# Editing a nanobody against YbgF

The target was the bacterial Tol-pal system protein YbgF, possibly a single domain of it.

Target sequence: MSACATLPPSARQQGLEDRVALLEKKLQEISAQVEKNRAGVQDQEARINEQRALLDHQIAEKVTSEPPKPVFDPSPGLRTGSATPAAIYREAFGNYASGRFQQAVRGFQAFLERYPDNSYAPNARFWLGESHYALEEFPQALKEFDFLAGMQPPSEKVPESLARMATILNRMQDHARARETAEFLLKTYPESAAAQTLRQSMPELRTP

Starting nanobody, numbered sequentially rather than by an antibody scheme: EVQLVESGGGLVQAGGSLRLSCVASGIILPTFYQAWYRQPPGNERDWVATIGLVGTNYADSVKGRFTVSRDNAKNTLYLQMNSLEPEDTATYYCWDERNDIWGQGTLVTVSS

None of these binders was made or assayed; all structures and binding effects are computed predictions.

1. The first trial applied p.Tyr33Thr/p.Leu53Ile/p.Asn57Arg/p.Arg98Asn to the starting nanobody, the initial parent. Tyr33 in CDR1 and the backbone of Leu53 in CDR2 had hydrogen-bonded to target Asp146, Asn57 in CDR2 had bonded to target Lys143, and Arg98 in CDR3 had rested against target Lys187. The variant was predicted to bind worse. It could not be placed reliably on the target, and with all three loops altered, no single edit could be blamed.

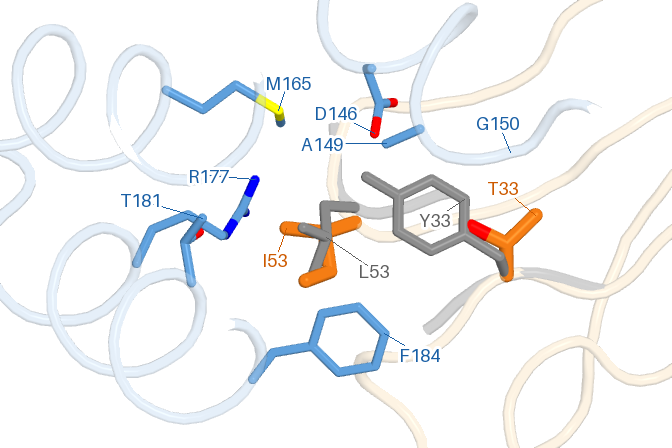
Edits p.Leu53Ile/p.Tyr33Thr on the parent's pose near target Asp146, Met165 and Phe184, with old side chains gray, new ones orange and target residues blue. Only one of the repeated predictions is pictured each time, with dashes for its possible hydrogen bonds; only those that persist from model to model count as bonds in the text.

2. In p.Gly52Asp/p.Asn57Asp, both edits fell in CDR2, where Gly52 had grazed target Asp146 and Asn57 had contacted target Lys143 and Phe147. Predicted binding was weaker. No dependable complex emerged, perhaps because the added carboxylates were repelled by target Asp146.

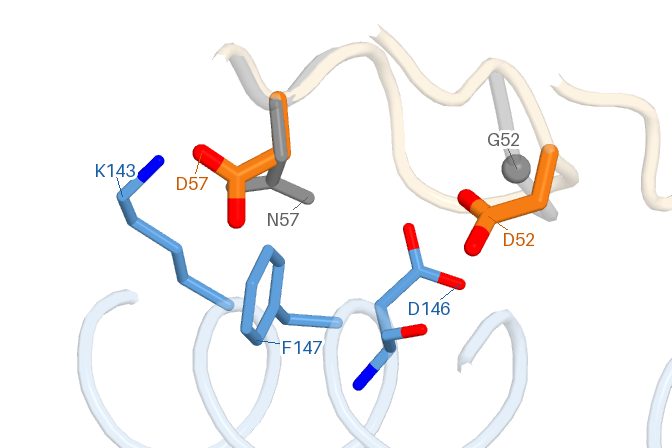
Edits p.Asn57Asp/p.Gly52Asp on the parent's pose, with target Lys143, Asp146 and Phe147.

3. The pair p.Tyr33Ser/p.Val54Arg replaced a ring that lay across target Asp146, Ala149, Gly150 and Phe184, and a CDR2 valine that touched target Leu142 and Asp146. Predicted affinity was lower. The binding mode was uncertain, but serine would cover little of the ring's surface, and arginine might have crowded the valine's site.

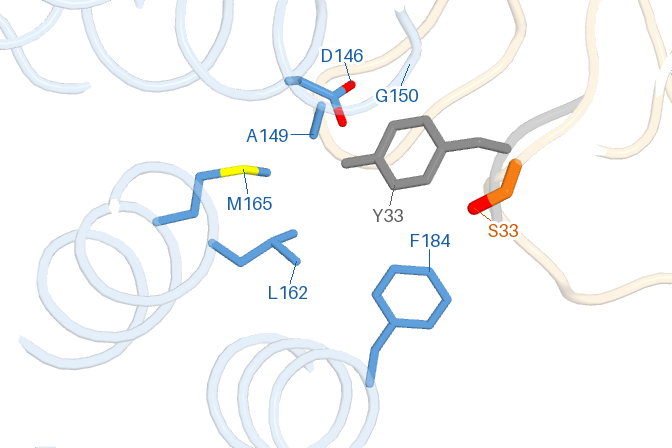
Edit p.Tyr33Ser on the parent's pose, with target Asp146, Ala149, Gly150 and Phe184.

4. The single edit p.Asn57Phe changed the CDR2 residue that had hydrogen-bonded to target Lys143 and touched target Phe147. This variant was predicted to bind better and became the parent. Phe57 lay against target Lys143, Asp146 and Phe147, suggesting that broader packing beside the target's aromatic ring outweighed the lost hydrogen bond.

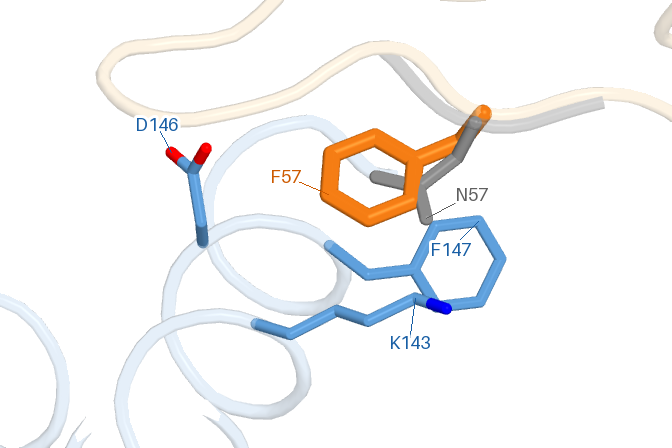
Edit p.Asn57Phe with target Lys143, Asp146 and Phe147.

5. The edit p.Thr31Arg lengthened a CDR1 residue that had made no consistent contact with the target. Predicted binding was essentially unchanged, and the parent was kept. Arg31 did form a salt bridge with target Glu180, but such pairs often gain little when they must compete with water and restrain a flexible side chain.

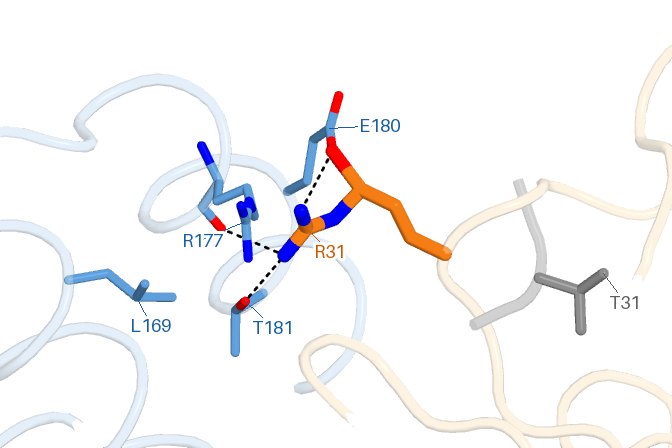
Edit p.Thr31Arg, with the parent overlaid on the variant's pose, near target Arg177 and Glu180.

6. The set p.Leu29Trp/p.Phe32Gln/p.Tyr33Ser/p.Phe57Leu altered CDR1 and CDR2. Leu29 had brushed target Lys187, Phe32 and Tyr33 had both met target Phe184, and Phe57 had lain beside target Phe147. Predicted affinity was much lower. No credible pose was found; removing three interface rings at once probably cost too much packing.

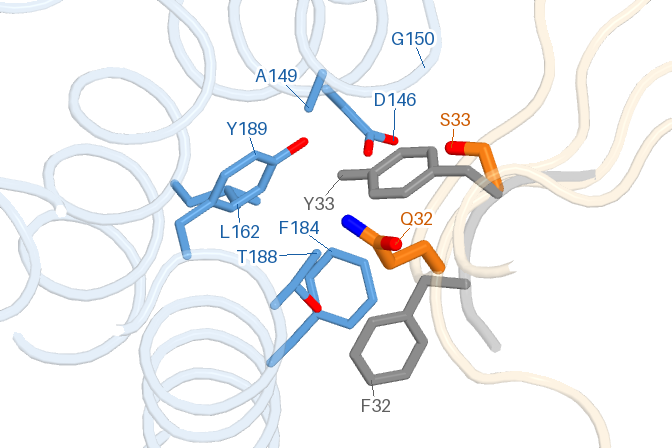
Edits p.Tyr33Ser/p.Phe32Gln on the parent's pose, with target Asp146, Ala149 and Phe184.

7. The next trial combined p.Thr31Arg/p.Phe32Val/p.Gly55Asn/p.Phe57Gln. Thr31 had lacked a regular partner, Phe32 had touched target Glu180 and Phe184, Gly55 in CDR2 had made a backbone hydrogen bond to target Asp146, and Phe57 had covered target Lys143, Asp146 and Phe147. The combination was superior by the score and became the parent. Asn55 kept the backbone bond and added bonds to target Asp146 and the backbone of target Lys143, while Gln57 bonded to the backbone of target Phe147. Val32 retained its predecessor's partners, Arg31 found no lasting contact, and binder Pro30 gained target Glu180, Glu183 and Phe184. The richer CDR2 network plausibly outweighed a few contacts lost elsewhere, although the edits could not be credited separately.

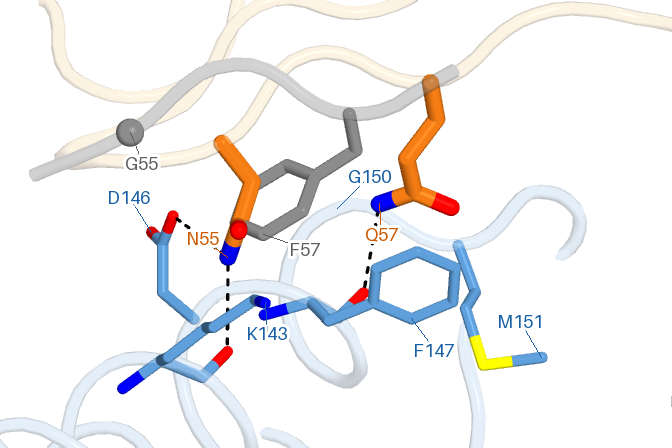
Edits p.Phe57Gln/p.Gly55Asn with target Lys143, Asp146 and Phe147.

8. The pair p.Tyr33Arg/p.Gln34Asn changed adjacent CDR1 residues. Tyr33 had bonded to target Asp146 and touched target Ala149, Gly150, Leu162 and Phe184, whereas Gln34 had no stable contact. Predicted binding was stronger, and both edits were carried forward. Arg33 lay against target Phe184 and hydrogen-bonded to target Tyr189 and the backbone of target Ala149; Asn34 remained unengaged. Binder Val32 also reached target Thr181, and binder Gln57 bonded to the backbone of target Gly150. Arginine may have suited this site by combining a long stem for packing with a tip that donates several hydrogen bonds.

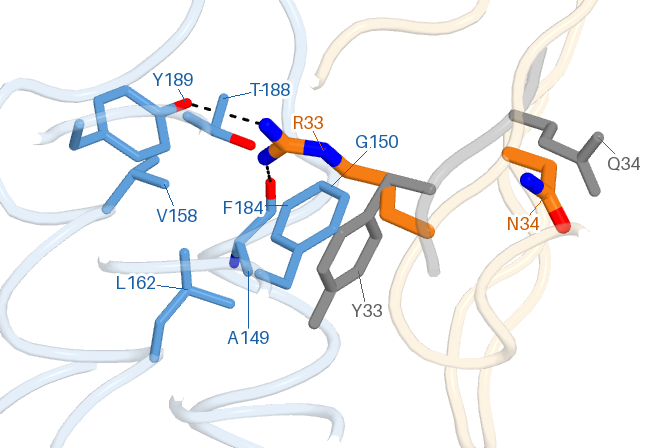
Edits p.Tyr33Arg/p.Gln34Asn with target Ala149, Phe184 and Tyr189.

9. In p.Gly52Ala/p.Val54Ala/p.Gln57Arg/p.Asn99Ile, Gly52 and the CDR3 residue Asn99 had only skimmed target Asp146 and Lys187, respectively. Val54 had touched target Lys143 and Asp146, and Gln57 had bonded to the backbone of target Phe147 and Gly150. The variant was predicted to bind far worse. Its placement was unreliable, possibly because three edits disturbed the closely fitted CDR2 loop.

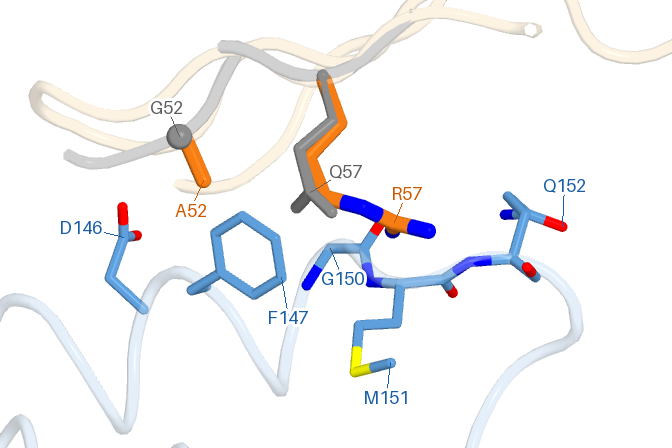
Edits p.Gln57Arg/p.Gly52Ala on the parent's pose, with target Asp146, Phe147 and Gly150.

10. The edit p.Pro30Ala replaced a CDR1 proline that rested against target Phe184. Predicted affinity was far lower. Ala30 merely grazed target Arg177, binder Val32 lost target Thr181 and Phe184, and binder Arg33 exchanged its bond to target Ala149 for a salt bridge with target Asp146. Because proline restricts the backbone, these shifts suggested that it had held the loop in shape as well as supplying a contact.

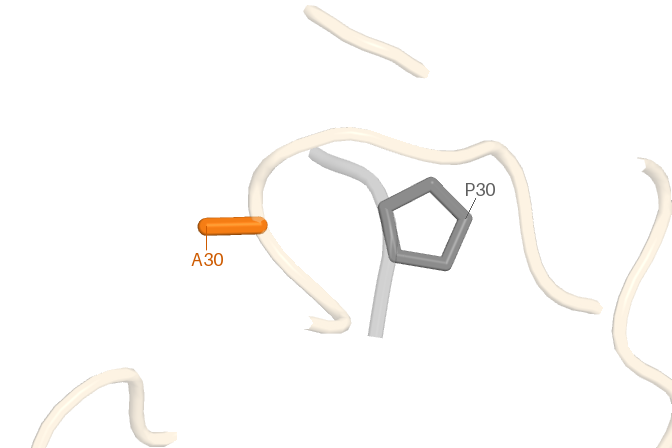
Edit p.Pro30Ala, with the parent overlaid on the variant's pose and no target residue near enough to be drawn.

11. With p.Asn55Ala, CDR2 gave up an amide that had bonded to target Asp146 and the backbone of target Lys143, beside target Phe147. The result was much inferior by the score. Ala55 kept the backbone bond to target Asp146 and still touched target Phe147, but its methyl group could form no hydrogen bonds. Binder Pro30 and Val32 also lost target Phe184, so the amide probably helped to seat the whole nanobody.

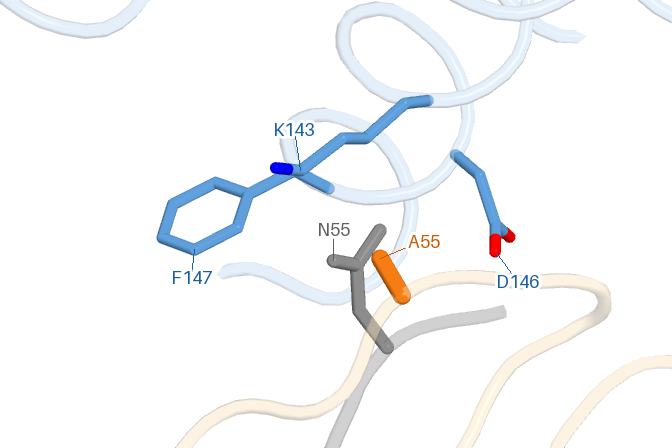
Edit p.Asn55Ala with target Lys143, Asp146 and Phe147.

12. The pair p.Val32Tyr/p.Gln57Met changed a valine nestled against target Glu180, Thr181 and Phe184, and the glutamine bonded to the backbone of target Phe147 and Gly150. Predicted binding was much weaker. The complex could not be modelled with confidence. Methionine lacks glutamine's hydrogen-bond donor, and tyrosine may have been too bulky in this parent; either could have contributed.

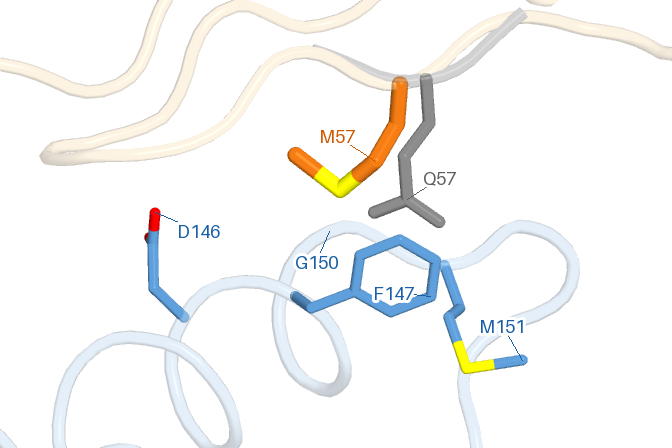
Edit p.Gln57Met with target Asp146, Phe147, Gly150 and Met151.

13. The set p.Leu29Tyr/p.Leu53Trp/p.Gln57Tyr/p.Glu97Asn spanned all three loops. Leu29 had brushed target Glu180, Leu53 had touched target Met165, Gln57 had bonded to target Phe147 and Gly150, and Glu97 in CDR3 had bonded to target Tyr189. This variant was predicted to bind much worse. With no trustworthy pose, crowding by the new rings could not be distinguished from the loss of polar contacts.

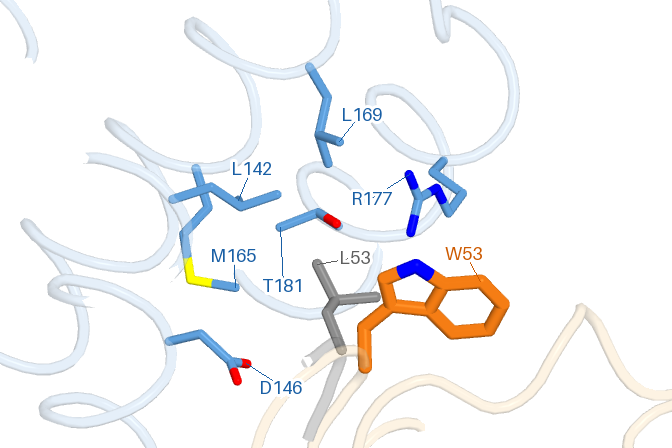
Edit p.Leu53Trp on the parent's pose, with target Leu142, Asp146, Met165 and Leu169.

14. The edit p.Arg33Tyr restored the starting residue while retaining Asn34. Arg33 had lain against target Phe184 and bonded to target Ala149 and Tyr189. Predicted affinity was lower. Tyr33 recovered its bond to target Asp146 and its broad packing, yet these apparently mattered less than arginine's bonds across the site. This reversal isolated a contribution from Arg33 to the gain in trial 8.

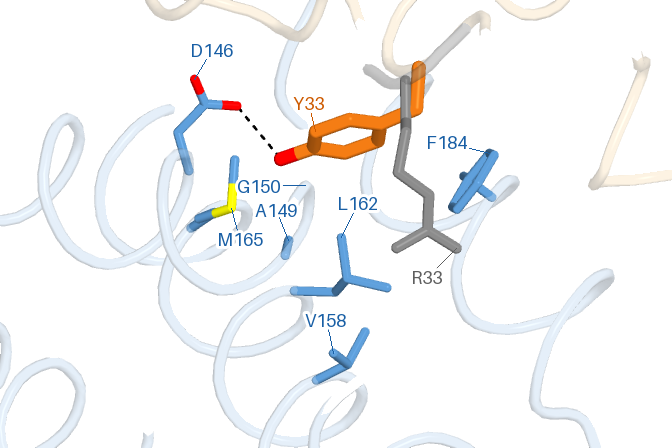
Edit p.Arg33Tyr with target Asp146, Ala149, Leu162 and Phe184.

15. In p.Glu97Leu, a nonpolar side chain replaced the CDR3 glutamate that had touched target Thr188 and bonded to target Tyr189. The variant was predicted to bind far worse. Leu97 still touched target Thr188, but neither it nor binder Arg33 bonded to target Tyr189, and Arg33 formed a salt bridge with target Asp146. The glutamate may therefore have both engaged the tyrosine and helped to orient the arginine.

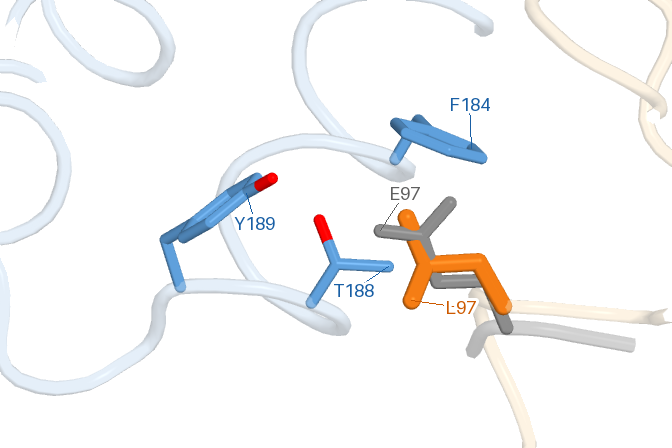
Edit p.Glu97Leu with target Phe184, Thr188 and Tyr189.

16. The edit p.Gln57Asn shortened by one methylene the side chain that had bonded to the backbone of target Phe147 and Gly150. Predicted binding was weaker. Asn57 touched only target Gly150 and made neither bond, so the shorter amide presumably could not reach. Asparagine had also trailed phenylalanine here in trial 4, consistent with a need for fuller contact around target Phe147.

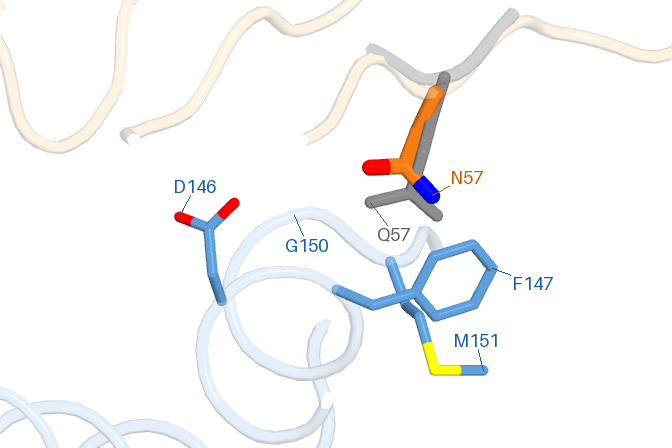
Edit p.Gln57Asn with target Asp146, Phe147, Gly150 and Met151.

17. The combination p.Arg33Lys/p.Gly52Phe/p.Val54Thr/p.Arg98Tyr again involved every loop. Arg33 had linked target Ala149 and Tyr189, Gly52 and Val54 had adjoined target Asp146, and Arg98 had lain against target Phe184 and Lys187. It was far inferior by the score. No convincing pose resulted; a ring in place of glycine may have clashed, and lysine offers a narrower spread of hydrogen bonds than arginine.

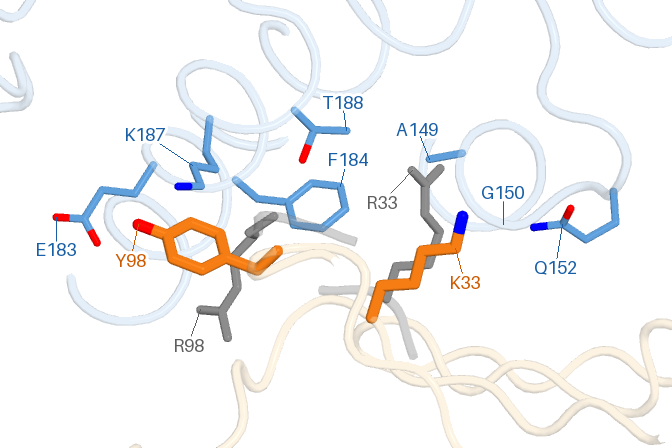
Edits p.Arg98Tyr/p.Arg33Lys with target Ala149, Phe184, Lys187 and Thr188.

18. The pair p.Val32Phe/p.Arg33Gly changed two CDR1 residues that had shared target Phe184, with Val32 also touching target Glu180 and Thr181, and Arg33 bonding to target Ala149 and Tyr189. Predicted affinity was much lower. Phe32 kept target Thr181 and Phe184, but Gly33 scarcely reached the target, and binder Pro30, Gln57 and Glu97 all lost contacts. Removal of the arginine side chain was a likely cause, though it was not isolated.

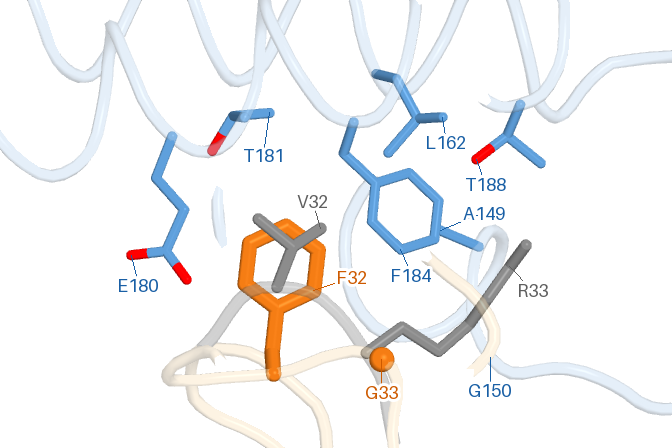
Edits p.Val32Phe/p.Arg33Gly with target Ala149, Glu180, Thr181 and Phe184.

The best design overall came from trial 8 and differed from the start by p.Thr31Arg/p.Phe32Val/p.Tyr33Arg/p.Gln34Asn/p.Gly55Asn/p.Asn57Gln. It was predicted to bind far better than the starting nanobody, with a confidently modelled interface.

Final sequence: EVQLVESGGGLVQAGGSLRLSCVASGIILPRVRNAWYRQPPGNERDWVATIGLVNTQYADSVKGRFTVSRDNAKNTLYLQMNSLEPEDTATYYCWDERNDIWGQGTLVTVSS

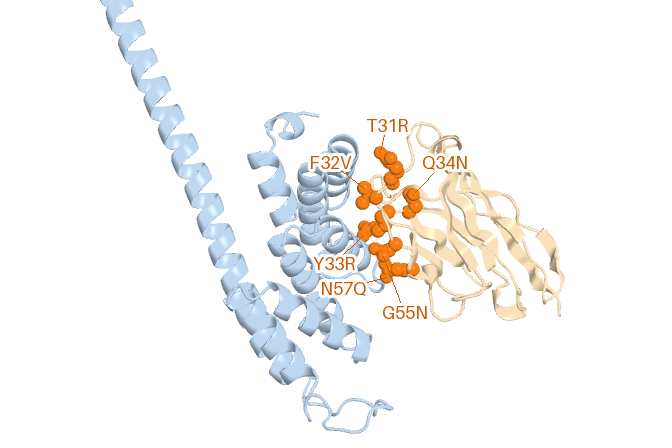
The final complex, with the target pale blue, the binder pale orange and side chains that differ from the start as orange spheres.

The predictions favored a binder that gripped two regions of this largely helical surface. Along target Lys143 to Gly150, they favored CDR2 backbone bonds to target Asp146 from binder positions 53 to 55, nonpolar packing by Leu53 and Val54, a short amide at 55 and a longer amide at 57. Around target Phe184 and Tyr189, they favored proline at binder position 30, arginine at 33 and a hydrogen-bond acceptor such as glutamate at 97, with Val32 and Arg98 adding packing. The case for Arg31 and Asn34 was weaker: Arg31 paired with target Glu180 in the final model but had been neutral alone, and Asn34 was never assessed separately.

The predictions disfavored removing the Pro30 ring, making binder position 55 or 97 nonpolar, shortening Gln57 and replacing Arg33 with tyrosine. Replacements of Gly52 also fared poorly, though only in combinations. A new salt bridge was no assurance of improvement, since binder Arg33 paired with target Asp146 in three variants predicted to bind far worse. The models instead favored polar side chains of the right length, placed so that the surrounding packing was preserved.